The target was a WXG100 family type VII secretion target protein from an unclassified Paenibacillus, possibly a single domain of it. The binder was a 125-residue nanobody, numbered here sequentially along its chain.

Target sequence: MTDASKLGQAYVKASVELRSNTDQLEEMLQNGKVGSPEFTELWQKRDEAYTAWNNASMLLRELPVEGMAVVVNEINRMQTNMACI

Starting nanobody: QVQLVETGGGLVQAGGSLRLSCAASGRTFSLRYMAWFRQAPGTEREFVALINRGGGTEYADSVKGRFVISRDNDKNMAYLQMNSLKSEDTAIYYCGATFEGSDGLYGYAFFYFYWGQGTQVTVSS

This is the structural model for those sequences.
């Protein structure tokens, strides 16, 4: 597995977690659960996912064009599979 | 649960104009980029334009000088004014949004976490 492919996988993993945590936090806000331990724990998980996503993004932007093409193909494949779930 | 909804698509003669709107919902986490992509049949989504929270913009070369993106942060709205439309502009236009983060990936569809359903723009000769 190439370095570009590994970065693509890390990006997708972090992005899935970041989106999921964000969506759940938004629902908790709408349902008035902001004081709960569950809200605090999820907020921390979102911060961790954001950090991973941002770090992966910074590394991806440094790839040469050929490496980025590999990443785009890997990410599109992985996101298509995730959408089926 | 960020949701994006596009409006404003339709049929227009070449040389005409349309204005697309994108409404975003979601209260807690600010979206750094709001962007428009488009997709013609048999192609992948193509970057059109973006606007960041501070009003900075970027455009694809094919639309520079013809399209203007703008944003109302208080209303969580993005707008795409499309002028001097050509038949090549015919596509489904999608609004996308992503979080505060790295700038270098804004032209890639995978960088955007939330998408609308799309709005059809058809430019007739």
């Amino acid at each position: 597995m190439t370095d570009a492919s590994k970065l693509g996988q890390a990006y997708v993993k972090a992005s899935v977690e970041l989106r999921s945590n964000t969506d759940q936090l938004e629902e908790m806000l709408q349902n008035g659960k902001v004081g709960s331990p569950e809200f605090t724990e999820l907020w921390q998980k979102r911060d961790e996912a954001y950090t991973a996503w941002n770090n992966a993004s910074m590394l991806l932007r440094e790839l040469p064009v050929e490496g980025m093409a590999v990443v785009v193909n890997e990410i599109n494949r992985m996101q298509t599979n995730m959408a089926c779930i | 649960q960020v949701q994006l909804v596009e409006t404003g698509g339709g049929l227009v003669q070449a040389g005409g104009s349309l204005r697309l709107s994108c409404a975003a919902s979601g209260r807690t986490f600010s979206l750094r980029y709001m962007a428009w992509f488009r997709q013609a049949p048999g192609t992948e989504r193509e970057f059109v334009a973006l606007i960041n929270r501070g009003g900075g913009t970027e455009y694809a070369d094919s639309v520079k000088g013809r399209f203007v993106i703008s944003r109302d942060n208080d209303k969580n709205m993005a707008y795409l004014q499309m002028n001097s439309l050509k038949s090549e502009d015919t596509a489904i236009y999608y609004c996308g949004a992503t979080f505060e983060g790295s700038d270098g990936l804004y032209g890639y569809a995978f960088f955007y976490f939330y998408w609308g359903q799309g709005t059809q723009v058809t430019v007739s000769s």

The site lay on the target's helices, where aromatic and aliphatic residues such as Y11, L18, W53, L60, M68 and V72 mixed with polar ones such as R19, E26 and R61. The starting nanobody covered most of it with CDR3, while CDR1 reached target E26. All structures and binding effects here were computed, not measured.

## Trial 1: E58I

The predicted affinity class for E58I was severely compromised. Binder E58, in CDR2, had made no lasting contact with the target, yet with isoleucine there the complex could not be modelled reliably. The contacts did not explain why, and the starting design remained the parent.

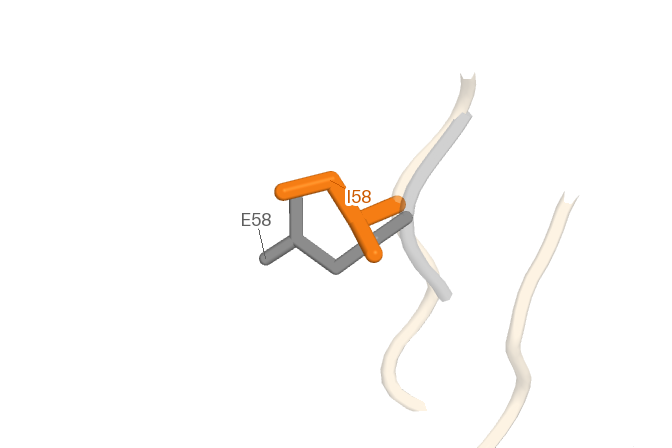
E58I overlaid on the parent's pose, with the old side chain gray, the new one orange and no target residue (blue in these close-ups) near enough to draw. The close-ups each come from a single predicted structure, whose polar contacts are dashed; only those that persist from model to model count as bonds in the text.

## Trial 2: S102N, L105R, F110W

Predicted affinity for the S102N, L105R, F110W variant went down sharply, and no dependable pose emerged. In the parent's CDR3, the S102 backbone had hydrogen-bonded to target N54, L105 had lain against target S57, L60 and R61, and F110 against target Y11, L60, V72 and I75. Arginine might have repelled target R61, or tryptophan crowded the hydrophobic patch, but the mutations were not separated.

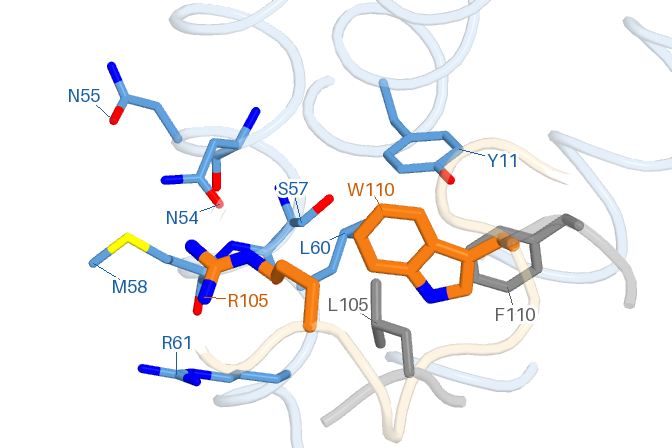
F110W and L105R overlaid on the parent's pose, near target Y11, S57, L60 and R61.

## Trial 3: S102P, G107R, Y114L

In the presence of S102P, G107R and Y114L, all in CDR3, predicted binding appeared enhanced. Binder position 102 traded its backbone hydrogen bond to target N54 for proline packing against target S57, M58 and R61. Position 107 stayed off the interface, and L114 still touched target R19 but lacked the tyrosine's bond to target D23.

Elsewhere, binder F111 gained target Y11 and S57, while binder F29 lost target R46 and binder L105 lost target L60. Proline may have stiffened the loop while adding nonpolar contact, though credit belonged to the set. This variant became the parent.

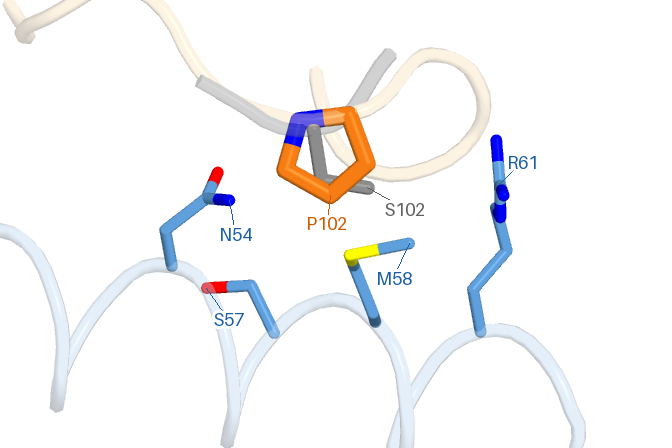
S102P beside target N54, S57, M58 and R61.

## Trial 4: E58I

On the new parent, the E58I variant was predicted to lose much of its affinity. Neither side chain engaged the target, but binder F110 lost a backbone hydrogen bond to target Q79, and binder F111 lost target Y11 and S57. With large losses on both backgrounds, the glutamate may have supported CDR3 indirectly.

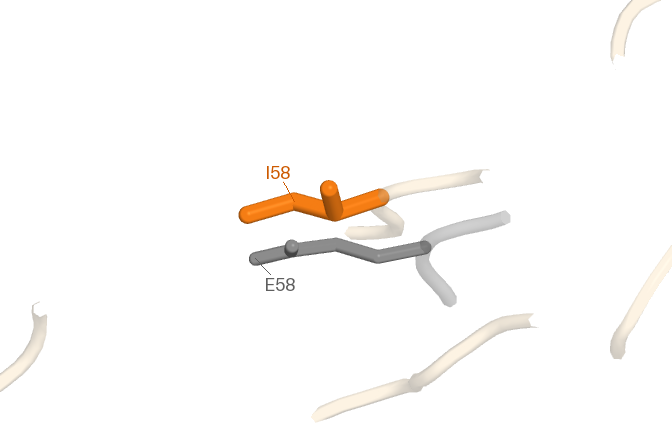
E58I, with no target residue close enough to draw.

## Trial 5: L105F, Y108R, F110G

Relative to the parent, L105F with Y108R and F110G was expected to bind far worse. Binder L105 had touched target S57, and binder Y108 and F110 had together covered target M68 and V72. No trustworthy pose remained, plausibly because a charge and a glycine were poor replacements for rings on a nonpolar surface.

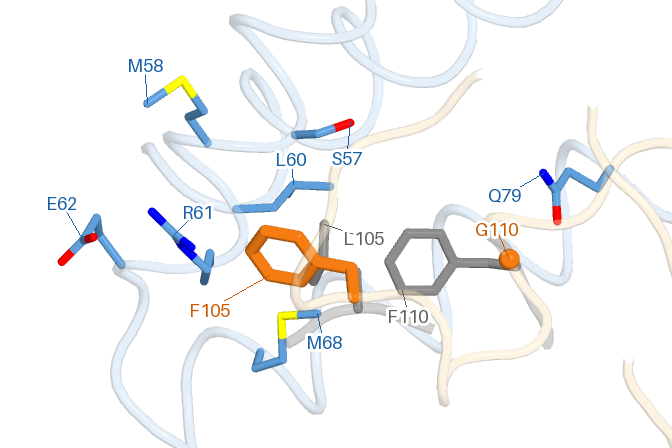
F110G and L105F overlaid on the parent's pose, near target S57, L60, R61 and M68.

## Trial 6: F99L

My read on F99L was a large predicted loss in affinity. Binder F99, in CDR3, had rested against target L18, T22 and W53; leucine kept L18 and reached target Y50 but gave up T22 and W53. Binder P102 also lost target R61, and new contacts from binder V2 and T28 did not compensate. Hydrophobicity alone seemed insufficient where a broad ring had spanned the surface.

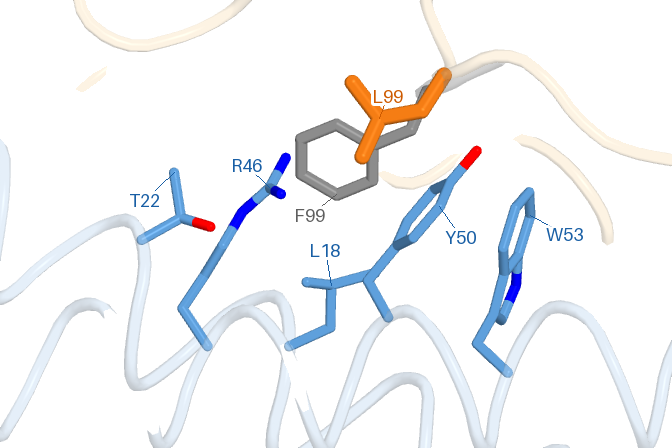
F99L among target L18, T22, R46, Y50 and W53.

## Trial 7: F110Q

The computed affinity class for F110Q was badly compromised, and the nanobody could not be placed with confidence. Binder F110 had nestled among target Y11, L60, M68, V72 and I75. This single mutation suggested that the patch needed a nonpolar partner, since burying a polar amide there would cost it its hydrogen bonds to water.

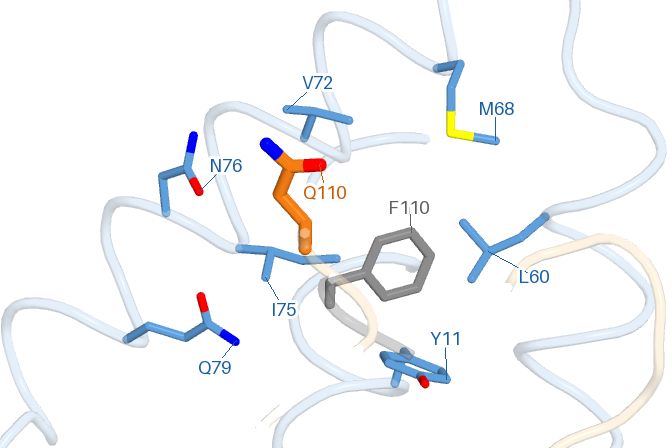
F110Q with target Y11, L60, M68, V72, I75, N76 and Q79.

## Trial 8: G101Y, G104E, F113E

Predicted affinity for the G101Y, G104E, F113E variant fell steeply, leaving no reliable pose. In CDR3, G101 had only grazed target W53 and N54, and G104 target R61, whereas F113 had lain across target S15, L18, R19 and W53. Glutamate offered a possible partner for target R19 but removed the ring. Replacing the glycines could also have distorted the loop.

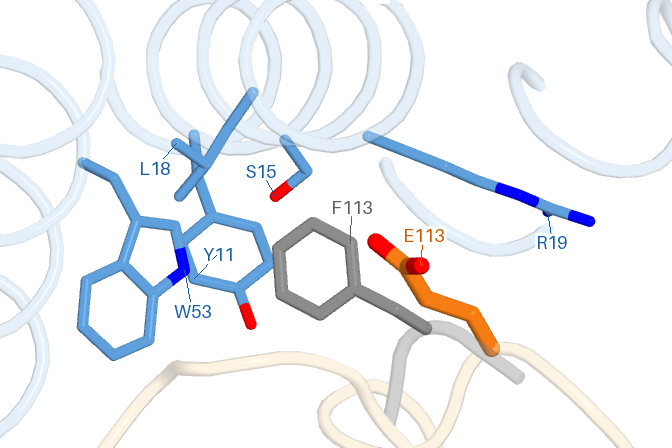
F113E with target Y11, S15, L18, R19 and W53.

## Trial 9: Y33S

In the presence of Y33S, modelled binding appeared enhanced. Neither residue at this CDR1 position held a contact with the target. Binder V2 and T28 gained packing against target E26, while binder D103 lost a backbone hydrogen bond to target R61. The smaller side chain may have let the loops settle differently, an indirect explanation at best. Y33S was carried into the new parent.

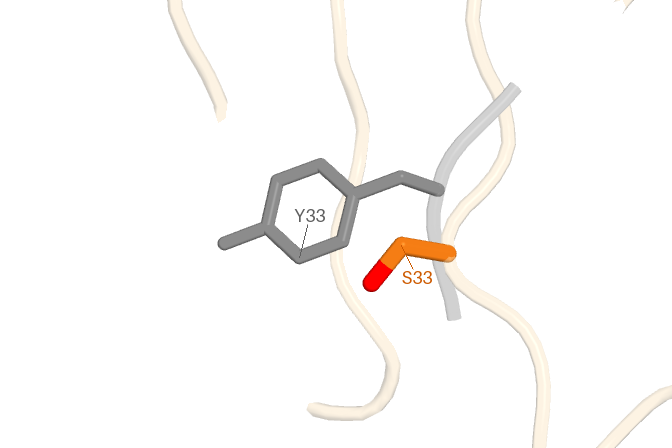
Y33S, with no target residue within drawing range.

## Trial 10: F111A

The F111A variant was expected to lose a great deal of affinity. Binder F111 had bridged target Y11 and W53, whereas alanine merely brushed Y11, and binder F113 also lost target R19. The ring probably both filled the space between the target's aromatics and steadied the neighbouring loop.

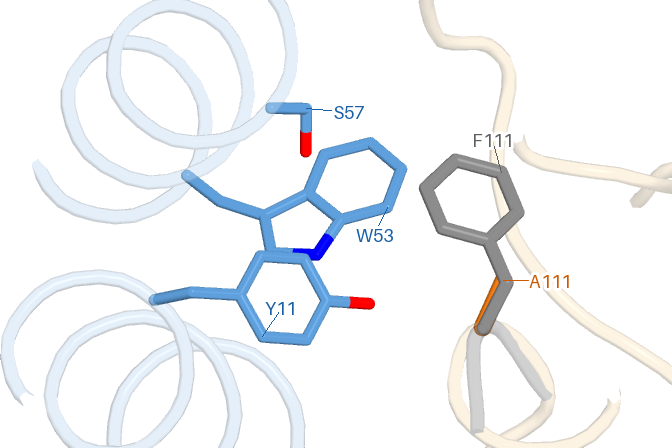
F111A near target Y11, W53 and S57.

## Trial 11: Y108G

Relative to the parent, Y108G was predicted to bind much worse, and its placement became uncertain. Binder Y108 had covered target M68 and V72. Glycine removed that cover and probably made CDR3 more flexible, and either effect could have contributed.

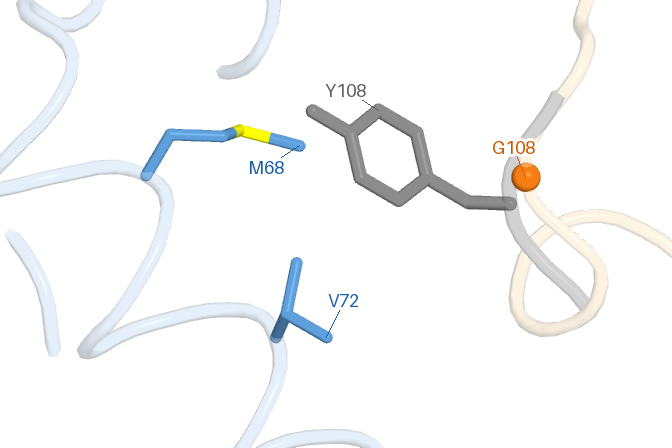
Y108G overlaid on the parent's pose, by target M68 and V72.

## Trial 12: R32F, F99N, R107G

My read on R32F with F99N and R107G was a substantial predicted loss. In CDR1, F32 leaned on target T22, which arginine had only skimmed along with target E26. Binder N99 hydrogen-bonded to target R46 and touched target Y50 and W53, but gave up target L18 and T22. Binder position 107 again made no contact. Losing the ring at 99 fitted the F99L result, though it was not isolated here.

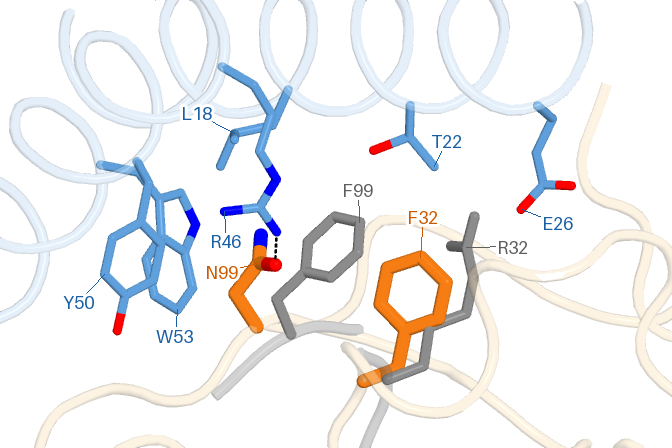
F99N and R32F with target L18, T22, E26, R46, Y50 and W53.

## Trial 13: Y108M

The predicted affinity class for Y108M was heavily compromised. Methionine kept target M68 but lost target V72, and a new backbone hydrogen bond from binder F110 to target Y11 did not offset this. Together with Y108G, this suggested that the patch favored tyrosine's broad, rigid side chain over a small or flexible one.

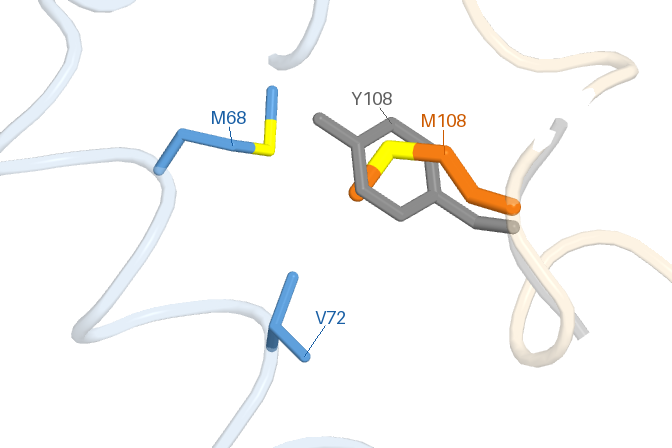
Y108M beside target M68 and V72.

## Trial 14: T28H, P102K, L105F

Computed affinity for the T28H, P102K, L105F variant dropped greatly, with no credible pose. Binder T28, in CDR1, had held target E26 through packing and both backbone and side-chain hydrogen bonds, a geometry histidine might not reproduce. Lysine replaced the binder's proline near the like-charged target R61, and phenylalanine added bulk near target S57. Any of these could have contributed.

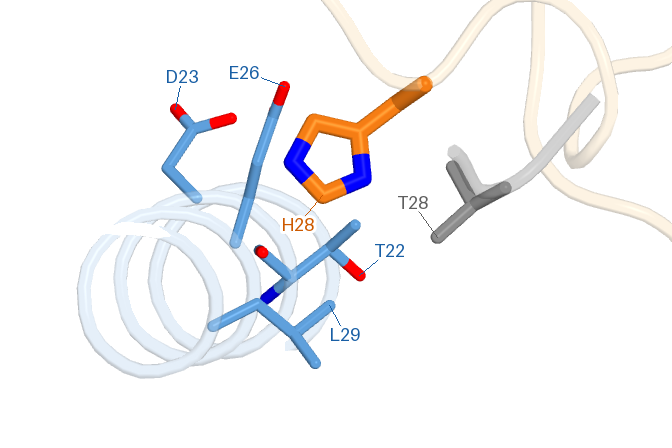
T28H with target T22, D23, E26 and L29.

## Trial 15: P102S, L105I, F113G

In the presence of P102S, L105I and F113G, predicted binding appeared greatly diminished, and the pose was unresolved. The mutations removed the proline facing target S57, M58 and R61, reshaped the side chain by target S57, and deleted the ring over target L18 and W53. Serine at binder position 102 had been compatible with the starting pose, so suspicion fell more on the other mutations.

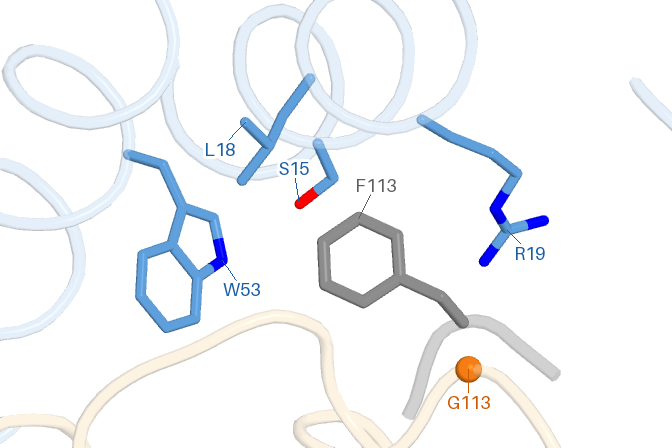
F113G with target S15, L18, R19 and W53.

## Trial 16: R32Y, L105N, F110S

The R32Y, L105N, F110S variant was predicted to lose affinity heavily and had no convincing pose. Binder R32 had scarcely reached target T22 and E26, and binder L105 had touched only target S57. Binder F110 had been far more engaged, so a small polar residue facing target L60, V72 and I75 was the likeliest cause, consistent with F110Q.

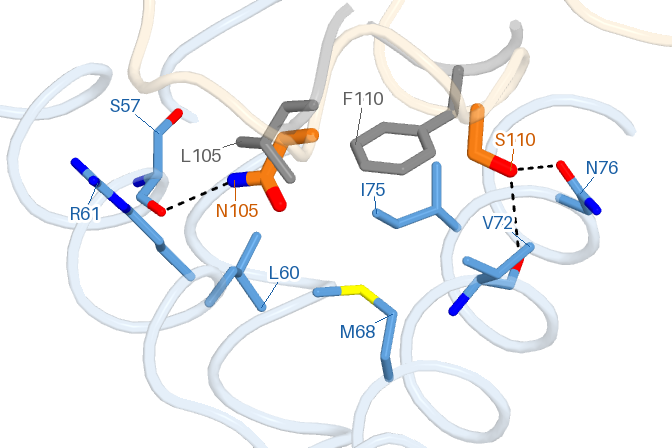
F110S and L105N near target S57, L60, R61, M68, V72 and I75.

## Trial 17: L31P, L105Y, Y108F

Relative to the parent, L31P with L105Y and Y108F was modelled as binding far worse. The nanobody took a different pose, in which none of these positions held a contact. Previously, binder L31 had grazed target R46, L105 had met target S57, and Y108 had covered target M68 and V72. With proline also constraining CDR1, the result could not show whether the Y108 hydroxyl mattered.

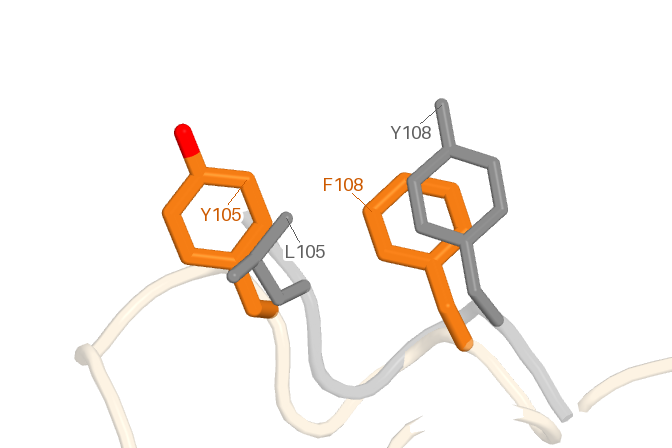
L105Y and Y108F, with the parent laid onto the new pose and no target residue near enough to draw.

## Trial 18: N52R, P102G, F113L

My read on N52R with P102G and F113L was a predicted loss, though a milder one. Binder position 52, in CDR2, stayed off the interface. Binder G102 exchanged the proline's packing for a backbone hydrogen bond to target N54, and binder L113 kept target L18 but lost target S15, R19 and W53. Binder F111 also lost target Y11, while binder D103 and F110 gained backbone bonds to target R61 and Y11, respectively. Those bonds apparently did not repay the lost packing.

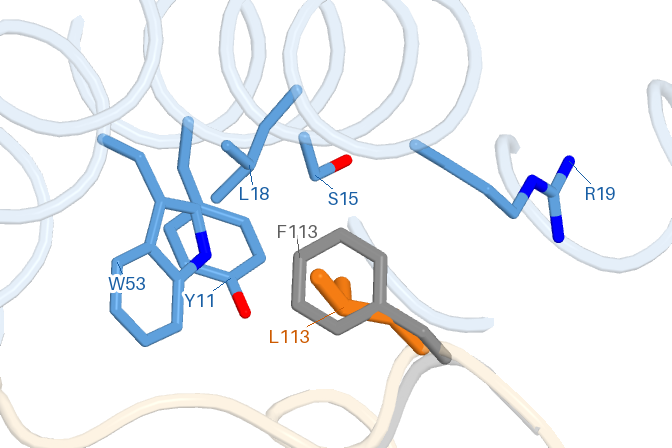
F113L with target Y11, S15, L18, R19 and W53.

## What the target favored

The best design was the trial 9 variant, which carried Y33S, S102P, G107R and Y114L and was predicted to bind far better than the start.

Final nanobody: QVQLVETGGGLVQAGGSLRLSCAASGRTFSLRSMAWFRQAPGTEREFVALINRGGGTEYADSVKGRFVISRDNDKNMAYLQMNSLKSEDTAIYYCGATFEGPDGLYRYAFFYFLWGQGTQVTVSS

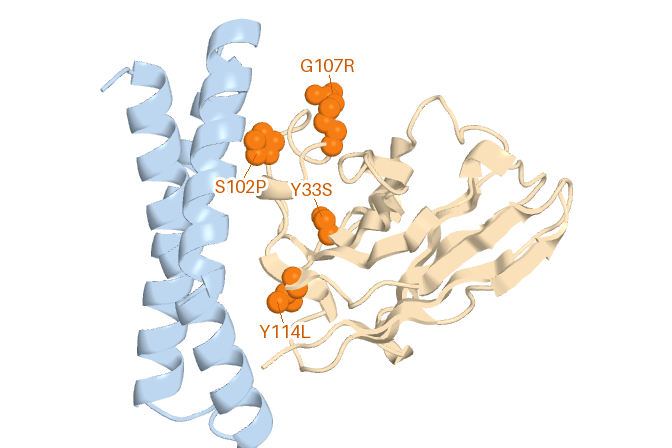
The final complex, with the target pale blue, the binder pale orange and side chains that differ from the start as orange spheres.

The predictions favored a CDR3 that spread aromatic rings across the target's helices. Binder F99 covered target L18, T22 and W53; Y108 covered target M68 and V72; F110 sat among target Y11, L60, M68, V72 and I75; and F111 bridged target Y11 and W53. Single mutations supported each of these. Binder F113, over target S15, L18, R19 and W53, also seemed to need its ring, although it was only changed in combination.

Around that core, the predictions favored a compact proline at binder position 102 against target S57, M58 and R61, leucine at 105 beside target S57, and binder R27 and T28 hydrogen-bonding to target E26, again without isolating these residues. Away from the interface, they preferred serine to tyrosine at binder position 33 and glutamate to isoleucine at 58.

They argued against replacing the CDR3 rings with small, polar or aliphatic side chains, trading broad packing for an extra hydrogen bond, and assuming that a residue without target contacts was free to change.